# Nanobody substitutions against a DUF4325 protein

The target was a DUF4325 domain-containing protein from *Caldicellulosiruptor*.

Target sequence: MIKLSEFGSIVCSRKNGEIVREKILEEIKNGNIVEINFEGVEMINHSFADEAFGKLLYDLPVDVFKNRIKFIKANDDVKGIIKMAIAERYRLIEEEKKIAV

Starting nanobody, numbered sequentially along the chain: QVQLQESGGGLVQAGGSLRLSCAASGRAFGFLNIGWFRQAPGKEREFVATVKSDGTDAVYADFVKGRFTLSRDNAKNMVYLQMNSLKPEDTAVYYCGASWDINFDNSDRDMDYWGQGTQVTVSS

Predicted complex (target, then binder):
């Protein structure tokens, strides 16, 4: 379990996003289902969410992402930002594939 | 940006069948849960059926009672709703909806994207 309240009630930094992403990848490497707990987190921003969760799509197949990562106790605003960050990064990765030969 | 387009609606007599199709634009289809909803005049939009992005865990509203079958063709980016034994009360606009297959503990059937709808009319 990764407790995001350890970063505070408002989590906005790309540096903290990188730390969270690396923790998630380590747990996946160990064969674990990763629970990301948002209890006590009132707000995140797009930059943190993209760095922590969106960029996982570079390292993980979609099937691994959707089956091994669970988001726990996120409020509605936080859920919306997570969805948007993942959707936007997915779109960017697909555009990069169209450019690559 | 995901765009959804429904087709296959029309007029049918009670007891008849229709097959609705939902085409999704974009390459995100394999990351999307797809659902069907319907709205009759003067009523709220109601859930009909949904299927996970990998084609598993199909869920149907209780009023379906085995009359509707949902299938998914990820190679063609299509979801189909086969509607059999249609009744006049099935008359509604049917909407295709999509949501990102992200594992929240407090998930609901809220959709991130909607199609324009297709009319289904069942005459008695």
């Amino acid at each position: 379990m990764i407790k995001l309240s350890e970063f505070g009630s408002i989590v906005c930094s790309r540096k903290n996003g990188e730390i969270v992403r690396e923790k998630i990848l380590e747990e996946i490497k160990n064969g674990n289902i990763v629970e990301i707990n948002f209890e006590g987190v009132e707000m995140i921003n797009h930059s943190f969410a993209d760095e922590a969760f969106g960029k996982l799509l570079y390292d993980l197949p979609v099937d691994v992402f959707k089956n091994r990562i669970k988001f726990i106790k996120a409020n509605d605003d936080v859920k919306g930002i997570i969805k948007m960050a993942i959707a936007e990064r997915y779109r960017l990765i697909e555009e990069e594939k169209k450019i690559a030969v | 940006q995901v765009q959804l387009q429904e087709s296959g609606g029309g007029l049918v007599q009670a007891g008849g069948s229709l097959r609705l199709s939902c085409a999704a634009s974009g390459r995100a289809f394999g990351f999307l849960n797809i659902g069907w909803f319907r709205q009759a005049p003067g009523k709220e939009r109601e859930f009909v059926a949904t299927v996970k992005s990998d084609g598993t865990d199909a869920v149907y509203a209780d009023f379906v009672k085995g009359r509707f079958t949902l299938s998914r063709d990820n190679a063609k980016n299509m979801v189909y709703l086969q509607m059999n034994s249609l009744k006049p009360e099935d008359t509604a606009v049917y909407y295709c909806g999509a949501s990102w297959d992200i594992n929240f503990d407090n998930s609901d059937r809220d959709m991130d994207y909607w199609g324009q709808g297709t009319q289904v009319t069942v005459s008695s």

Every structure and binding outcome described here was predicted by computation, not measured.

## 1. Arg27Ser

Binder Arg27, in CDR1, lay against target Glu94 and Lys98, and its backbone hydrogen-bonded to Tyr90. The serine mutant scored level with the starting design, which remained the baseline. Serine touched only Glu94, suggesting that arginine's other contacts contributed little.

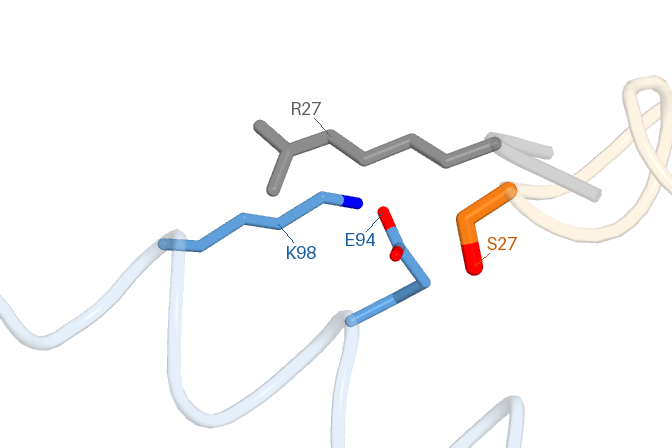
Arg27Ser near Glu94 and Lys98, with the old side chain gray, the new one orange and target residues blue. Each close-up shows one of several predicted models, with close polar atoms joined by dashes; the description keeps to bonds found in a majority of the models.

## 2. Phe31Met

Phe31, in the binder's CDR1, contacted target Leu57, Val62, Phe65, Lys66, Ile86 and Tyr90. Methionine was superior by the score and entered the baseline. It kept all but the Leu57 and Ile86 contacts. A flexible chain may have fitted this largely hydrophobic, helical surface more comfortably than a rigid ring.

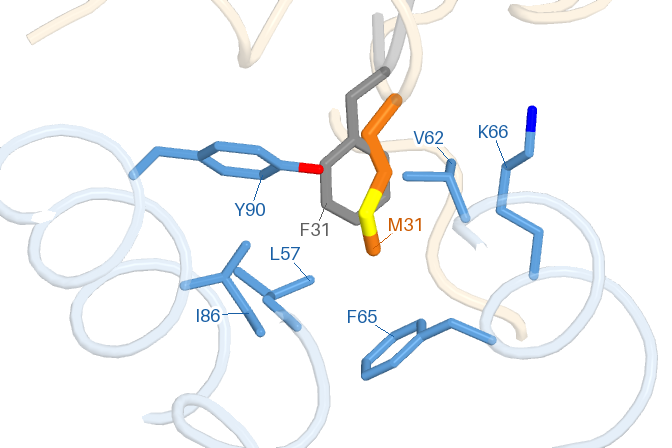
Phe31Met among target Leu57, Val62, Phe65, Lys66, Ile86 and Tyr90.

## 3. Ile102Ser

In CDR3, binder Ile102 rested on target Phe71 and Lys83. Replacing it with serine gave a far inferior score. Serine made no persistent target contact, probably being too small and polar to cover Phe71.

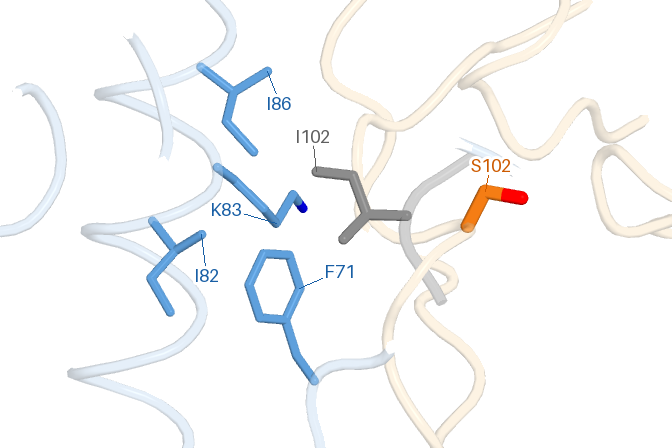
Ile102Ser beside target Phe71, Ile82, Lys83 and Ile86.

## 4. Phe104Leu

The binder's Phe104, also in CDR3, sat among target Phe71, Lys79, Ile82 and Lys83. The leucine mutant was markedly inferior to the baseline. Leucine still touched Phe71, Ile82 and Lys83, and its backbone hydrogen-bonded to Lys79, but it presumably filled the site less well than a flat ring.

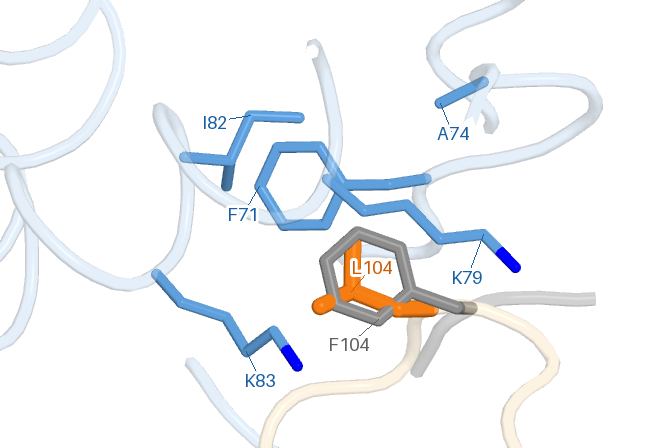
Phe104Leu among target Phe71, Lys79, Ile82 and Lys83.

## 5. Asn103Tyr and Phe104Ile

Binder Asn103 touched target Lys70 and formed a backbone-to-backbone hydrogen bond with strand residue Phe71, which Phe104 also contacted. Together, the substitutions were far inferior by the score. Tyr103 preserved asparagine's contacts, whereas Ile104 lost target Ile82. Removing the ring was a plausible cause, although neither change was tested alone.

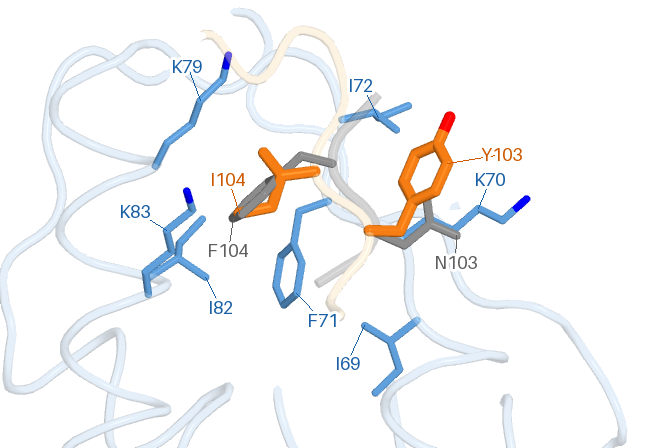
Asn103Tyr and Phe104Ile near target Lys70, Phe71, Lys79 and Ile82.

## 6. Phe104Tyr

This substitution added a hydroxyl to the binder ring lying between target Phe71, Lys79, Ile82 and Lys83. The score was essentially unchanged, and the baseline kept phenylalanine. Tyrosine contacted only Phe71 and Lys79 yet outperformed leucine, suggesting that aromatic shape mattered more than the number of neighbors.

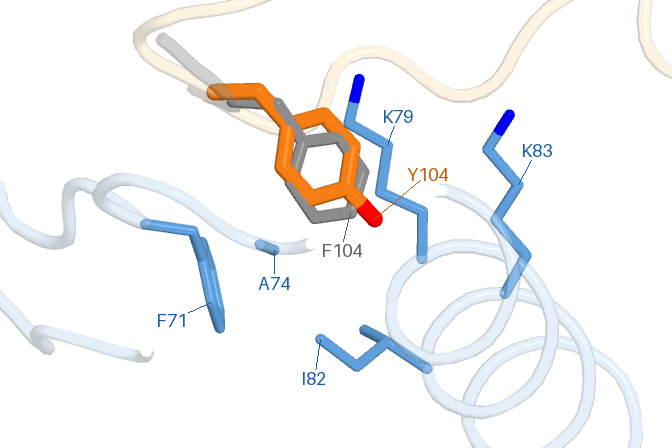
Phe104Tyr among target Phe71, Lys79, Ile82 and Lys83.

## 7. Gly30Asp and Asn103Thr

The backbone of binder Gly30, in CDR1, hydrogen-bonded to target Lys66, while Asn103 lay along Lys70 and Phe71. By the score, this mutant was comparable to the baseline and was not adopted. Asp30 lost the bond and merely grazed target Val62 and Lys66. Thr103 retained asparagine's contacts and added a hydrogen bond to the Lys66 backbone, so a loss and a gain may have cancelled.

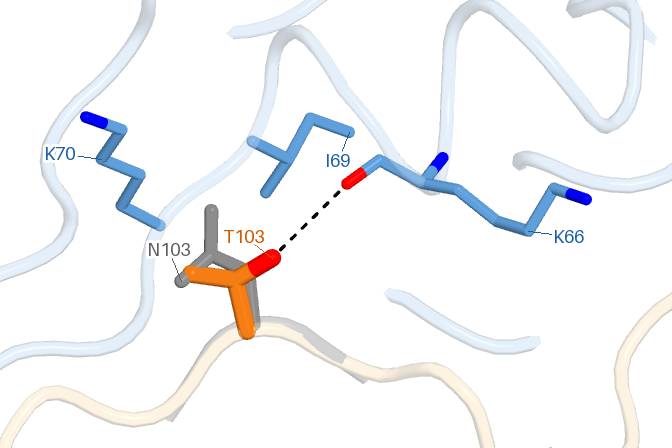
Asn103Thr beside target Lys66, Ile69 and Lys70.

## 8. Asp105Met

Binder Asp105, in CDR3, paired its backbone with that of target Phe71, touched Ile72 and hydrogen-bonded to the Lys73 backbone. Methionine proved greatly inferior. All these contacts disappeared, leaving only packing against target Lys70. The short, polar aspartate had probably helped fasten the loop to the strand's edge.

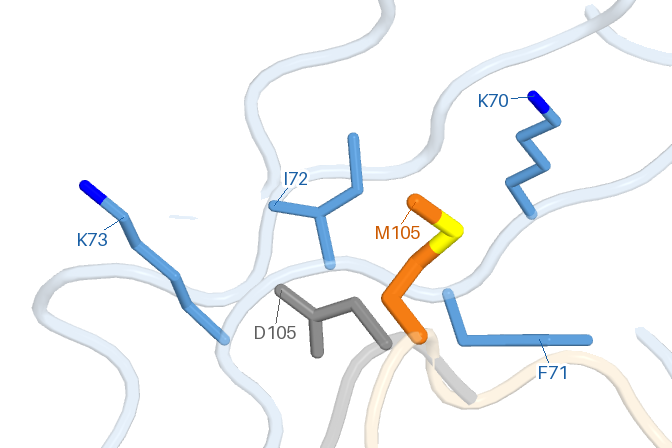
Asp105Met beside target Lys70, Phe71, Ile72 and Lys73.

## 9. Met31Trp

The baseline's Met31 contacted target Val62, Phe65, Lys66 and Tyr90. With tryptophan, the score was far inferior. The larger ring reached Leu57 and Ile86 but lost Tyr90, as did binder Arg27. Its bulk may have disturbed the seating of CDR1.

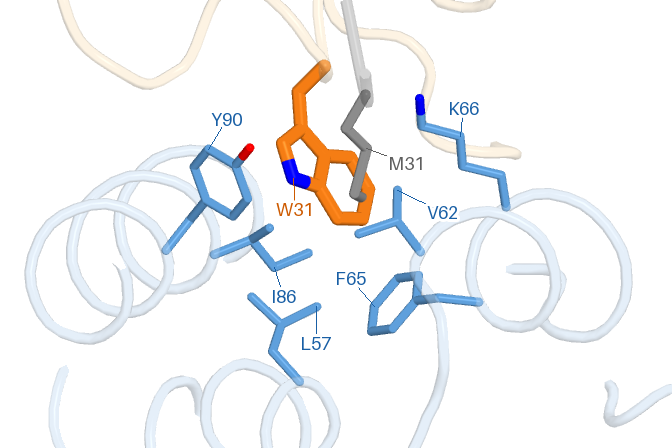
Met31Trp among target Leu57, Val62, Phe65, Ile86 and Tyr90.

## 10. Met31Leu

Leucine, similar in size but branched, replaced the binder methionine that spanned target Val62, Phe65, Lys66 and Tyr90. This mutant was far inferior by the score. Only the Tyr90 contact survived, suggesting that the site needed methionine's reach and flexibility as well as hydrophobicity.

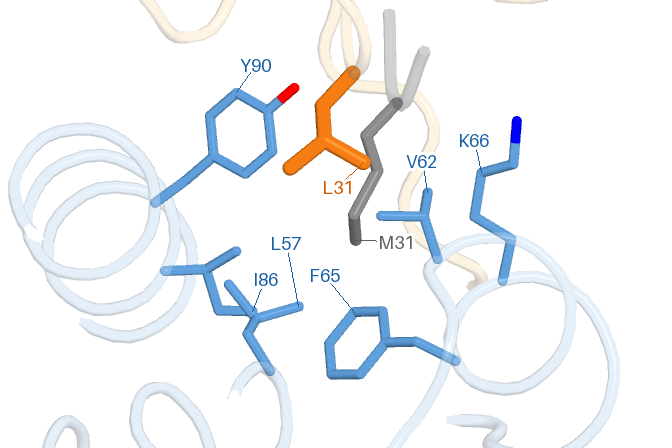
Met31Leu among target Val62, Phe65, Lys66 and Tyr90.

## 11. Ile102Phe

An aromatic ring replaced binder Ile102, which lay on target Phe71 and Lys83. The result was substantially inferior to the baseline. Phenylalanine kept Lys83 but exchanged Phe71 for Phe65 and Ile86, while binder Met31 lost target Phe65 and Lys66. The ring apparently intruded on methionine's space.

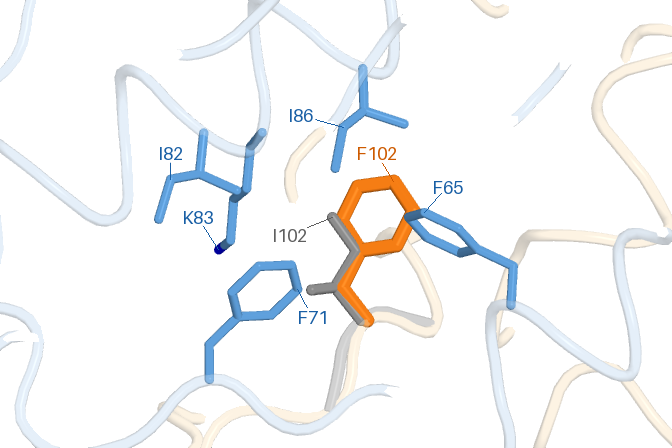
Ile102Phe among target Phe65, Phe71, Lys83 and Ile86.

## 12. Ser53Arg

In CDR2, binder Ser53 hydrogen-bonded to target Lys66. Arginine was inferior by the score. It formed a salt bridge with target Asp63 and lay against Lys66, but binder Gly30 and Met31 both lost that lysine. Disrupting these contacts may have outweighed the new ion pair.

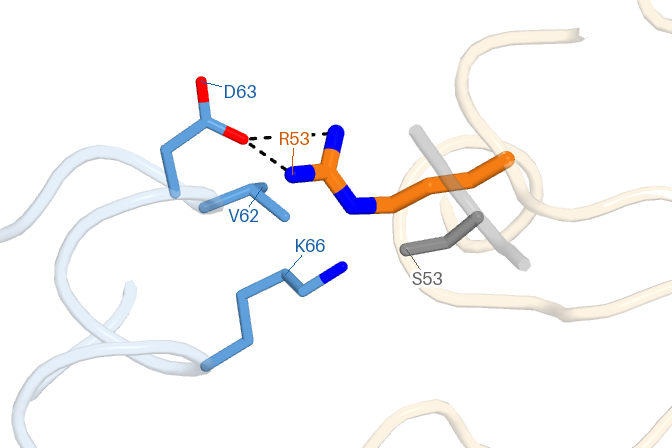
Ser53Arg near target Val62, Asp63 and Lys66.

## 13. Gly30Glu and Asp54Asn

Binder Gly30 offered a backbone hydrogen bond to target Lys66, which Asp54 in CDR2 only brushed. The double mutant scored as superior and became the baseline. Glu30 kept the backbone bond, packed against target Val62 and Tyr90, and hydrogen-bonded to Tyr90. Asn54 remained marginal. Glutamate's reach was the likelier explanation, but the substitutions were not separated.

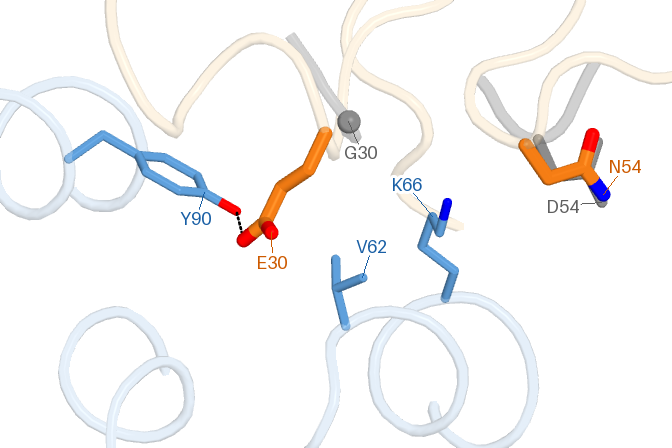
Gly30Glu and Asp54Asn near target Val62, Lys66 and Tyr90.

## 14. Asn106Arg

Binder Asn106, in CDR3, hydrogen-bonded to the backbone of target Ala74. It also packed against Lys79 and bonded to it through both side chain and backbone. Arginine left the score about the same and was not retained. Only the backbone bond to Lys79 persisted, so asparagine's side-chain bonds seemed dispensable.

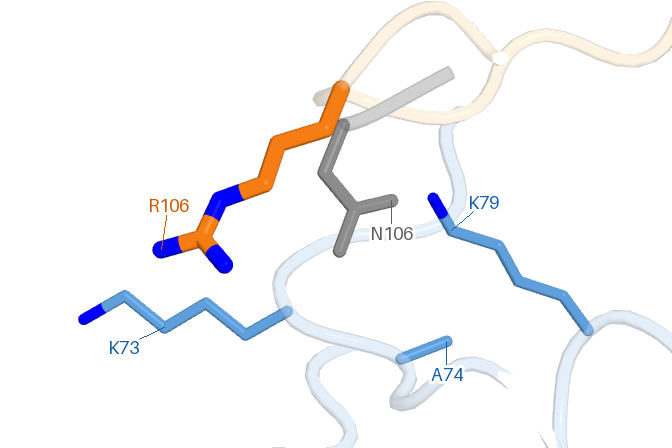
Asn106Arg near target Lys73, Ala74 and Lys79.

## 15. Asp101Ile

Binder Asp101, in CDR3, touched target Lys66 and had formed a salt bridge with it in the starting design. The isoleucine mutant was far inferior, and its complex could not be modelled with confidence. No contacts could therefore explain the result, although aspartate may have complemented the lysine's charge or supported the loop's shape.

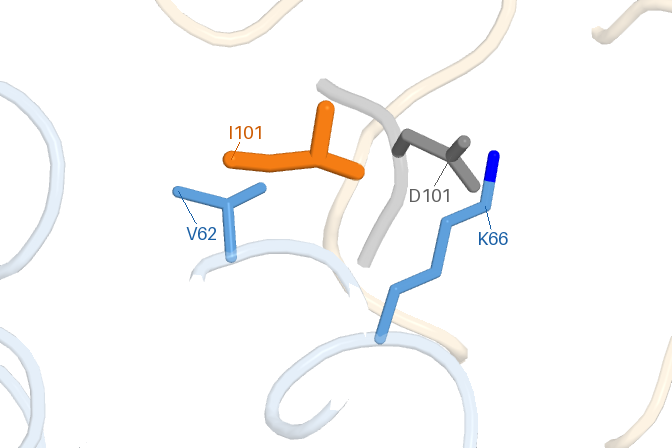
Asp101Ile near target Val62 and Lys66.

## 16. Phe104Asp and Asp112Tyr

In the binder's CDR3, Phe104 occupied the site bounded by target Phe71, Lys79, Ile82 and Lys83, and Asp112 formed a salt bridge with Lys83. Substituting both produced a far inferior score. The nanobody shifted, with Asp104 contacting only Lys79, through packing and a salt bridge. Tyr112 touched target Met84 and Ala87 and hydrogen-bonded to Glu88. Losing the ring, the original ion pair or both could have been responsible.

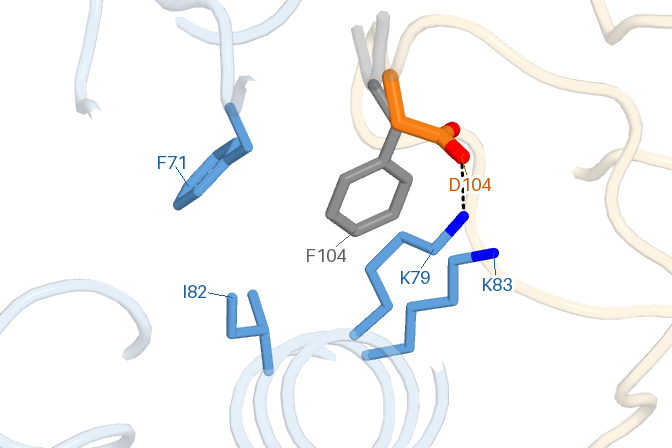
Phe104Asp among target Phe71, Lys79, Ile82 and Lys83.

## 17. Asn106Ile

Isoleucine replaced the binder asparagine that bonded to target Ala74 and Lys79. By the score, it was inferior. Only the backbone bond to Lys79 remained, just as with the tolerated arginine, so lost contacts did not explain the difference. A branched, nonpolar side chain may have suited this polar setting poorly.

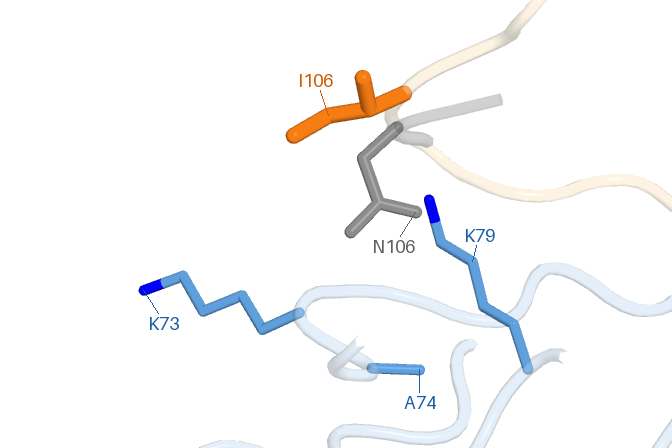
Asn106Ile near target Lys73, Ala74 and Lys79.

## 18. Asn103Ser

Binder Asn103, which touched target Lys70 and paired with the Phe71 backbone, was shortened to serine. The mutant roughly matched the baseline and did not replace it. Both contacts persisted, consistent with a position that worked mainly through its backbone.

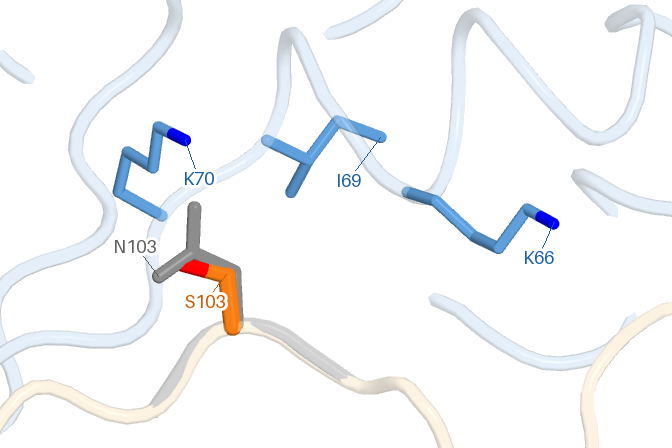
Asn103Ser beside target Lys66, Ile69 and Lys70.

## 19. Glu30Ser and Asn103Thr

Binder Glu30 engaged target Val62, Lys66 and Tyr90, while Asn103 adjoined Lys70 and Phe71. This combination was far inferior by the score. Ser30 retained only the backbone bond to Lys66, whereas Thr103 kept asparagine's contacts and again bonded to the Lys66 backbone. Since threonine had been tolerated in mutant 7, suspicion fell on the loss of glutamate, though that change was not isolated.

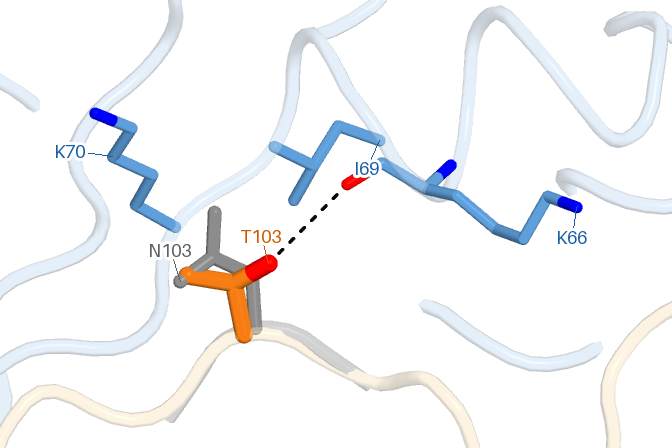
Asn103Thr beside target Lys66, Ile69 and Lys70.

## What the predictions favored

The best design was mutant 13, carrying Gly30Glu, Phe31Met and Asp54Asn. It was far superior to the starting nanobody by the score, and its interface was predicted with confidence.

Final sequence: QVQLQESGGGLVQAGGSLRLSCAASGRAFEMLNIGWFRQAPGKEREFVATVKSNGTDAVYADFVKGRFTLSRDNAKNMVYLQMNSLKPEDTAVYYCGASWDINFDNSDRDMDYWGQGTQVTVSS

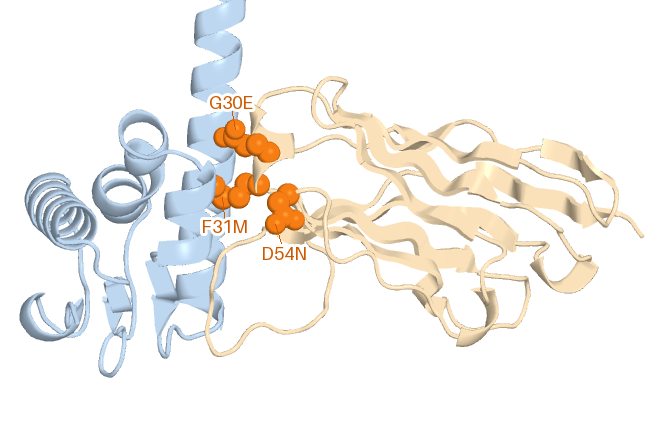
The final complex, with the target pale blue, the binder pale orange and the substituted side chains as orange spheres.

Against the target's helical surface at Val62, Phe65, Lys66 and Tyr90, the predictions favored flexible methionine at binder position 31 over phenylalanine, leucine or tryptophan. They probably also favored glutamate at 30, which reached Tyr90. Near target Lys66, they preferred serine to arginine at binder position 53 and aspartate to isoleucine at 101.

Around target Phe71, the models favored a medium-sized hydrophobic residue at binder position 102, an aromatic ring at 104 and aspartate at 105, with the backbones of 103 and 105 paired to the target strand. Binder Trp100, against target Ala87 and Tyr90, was never varied, and Asp112, paired with target Lys83, was never varied alone.

Binder positions 27, 103 and 106 accepted other polar residues. The changes to avoid for predicted binding were shrinking or enlarging Ile102, removing the ring at 104, and placing hydrophobic side chains at 101, 105 or 106.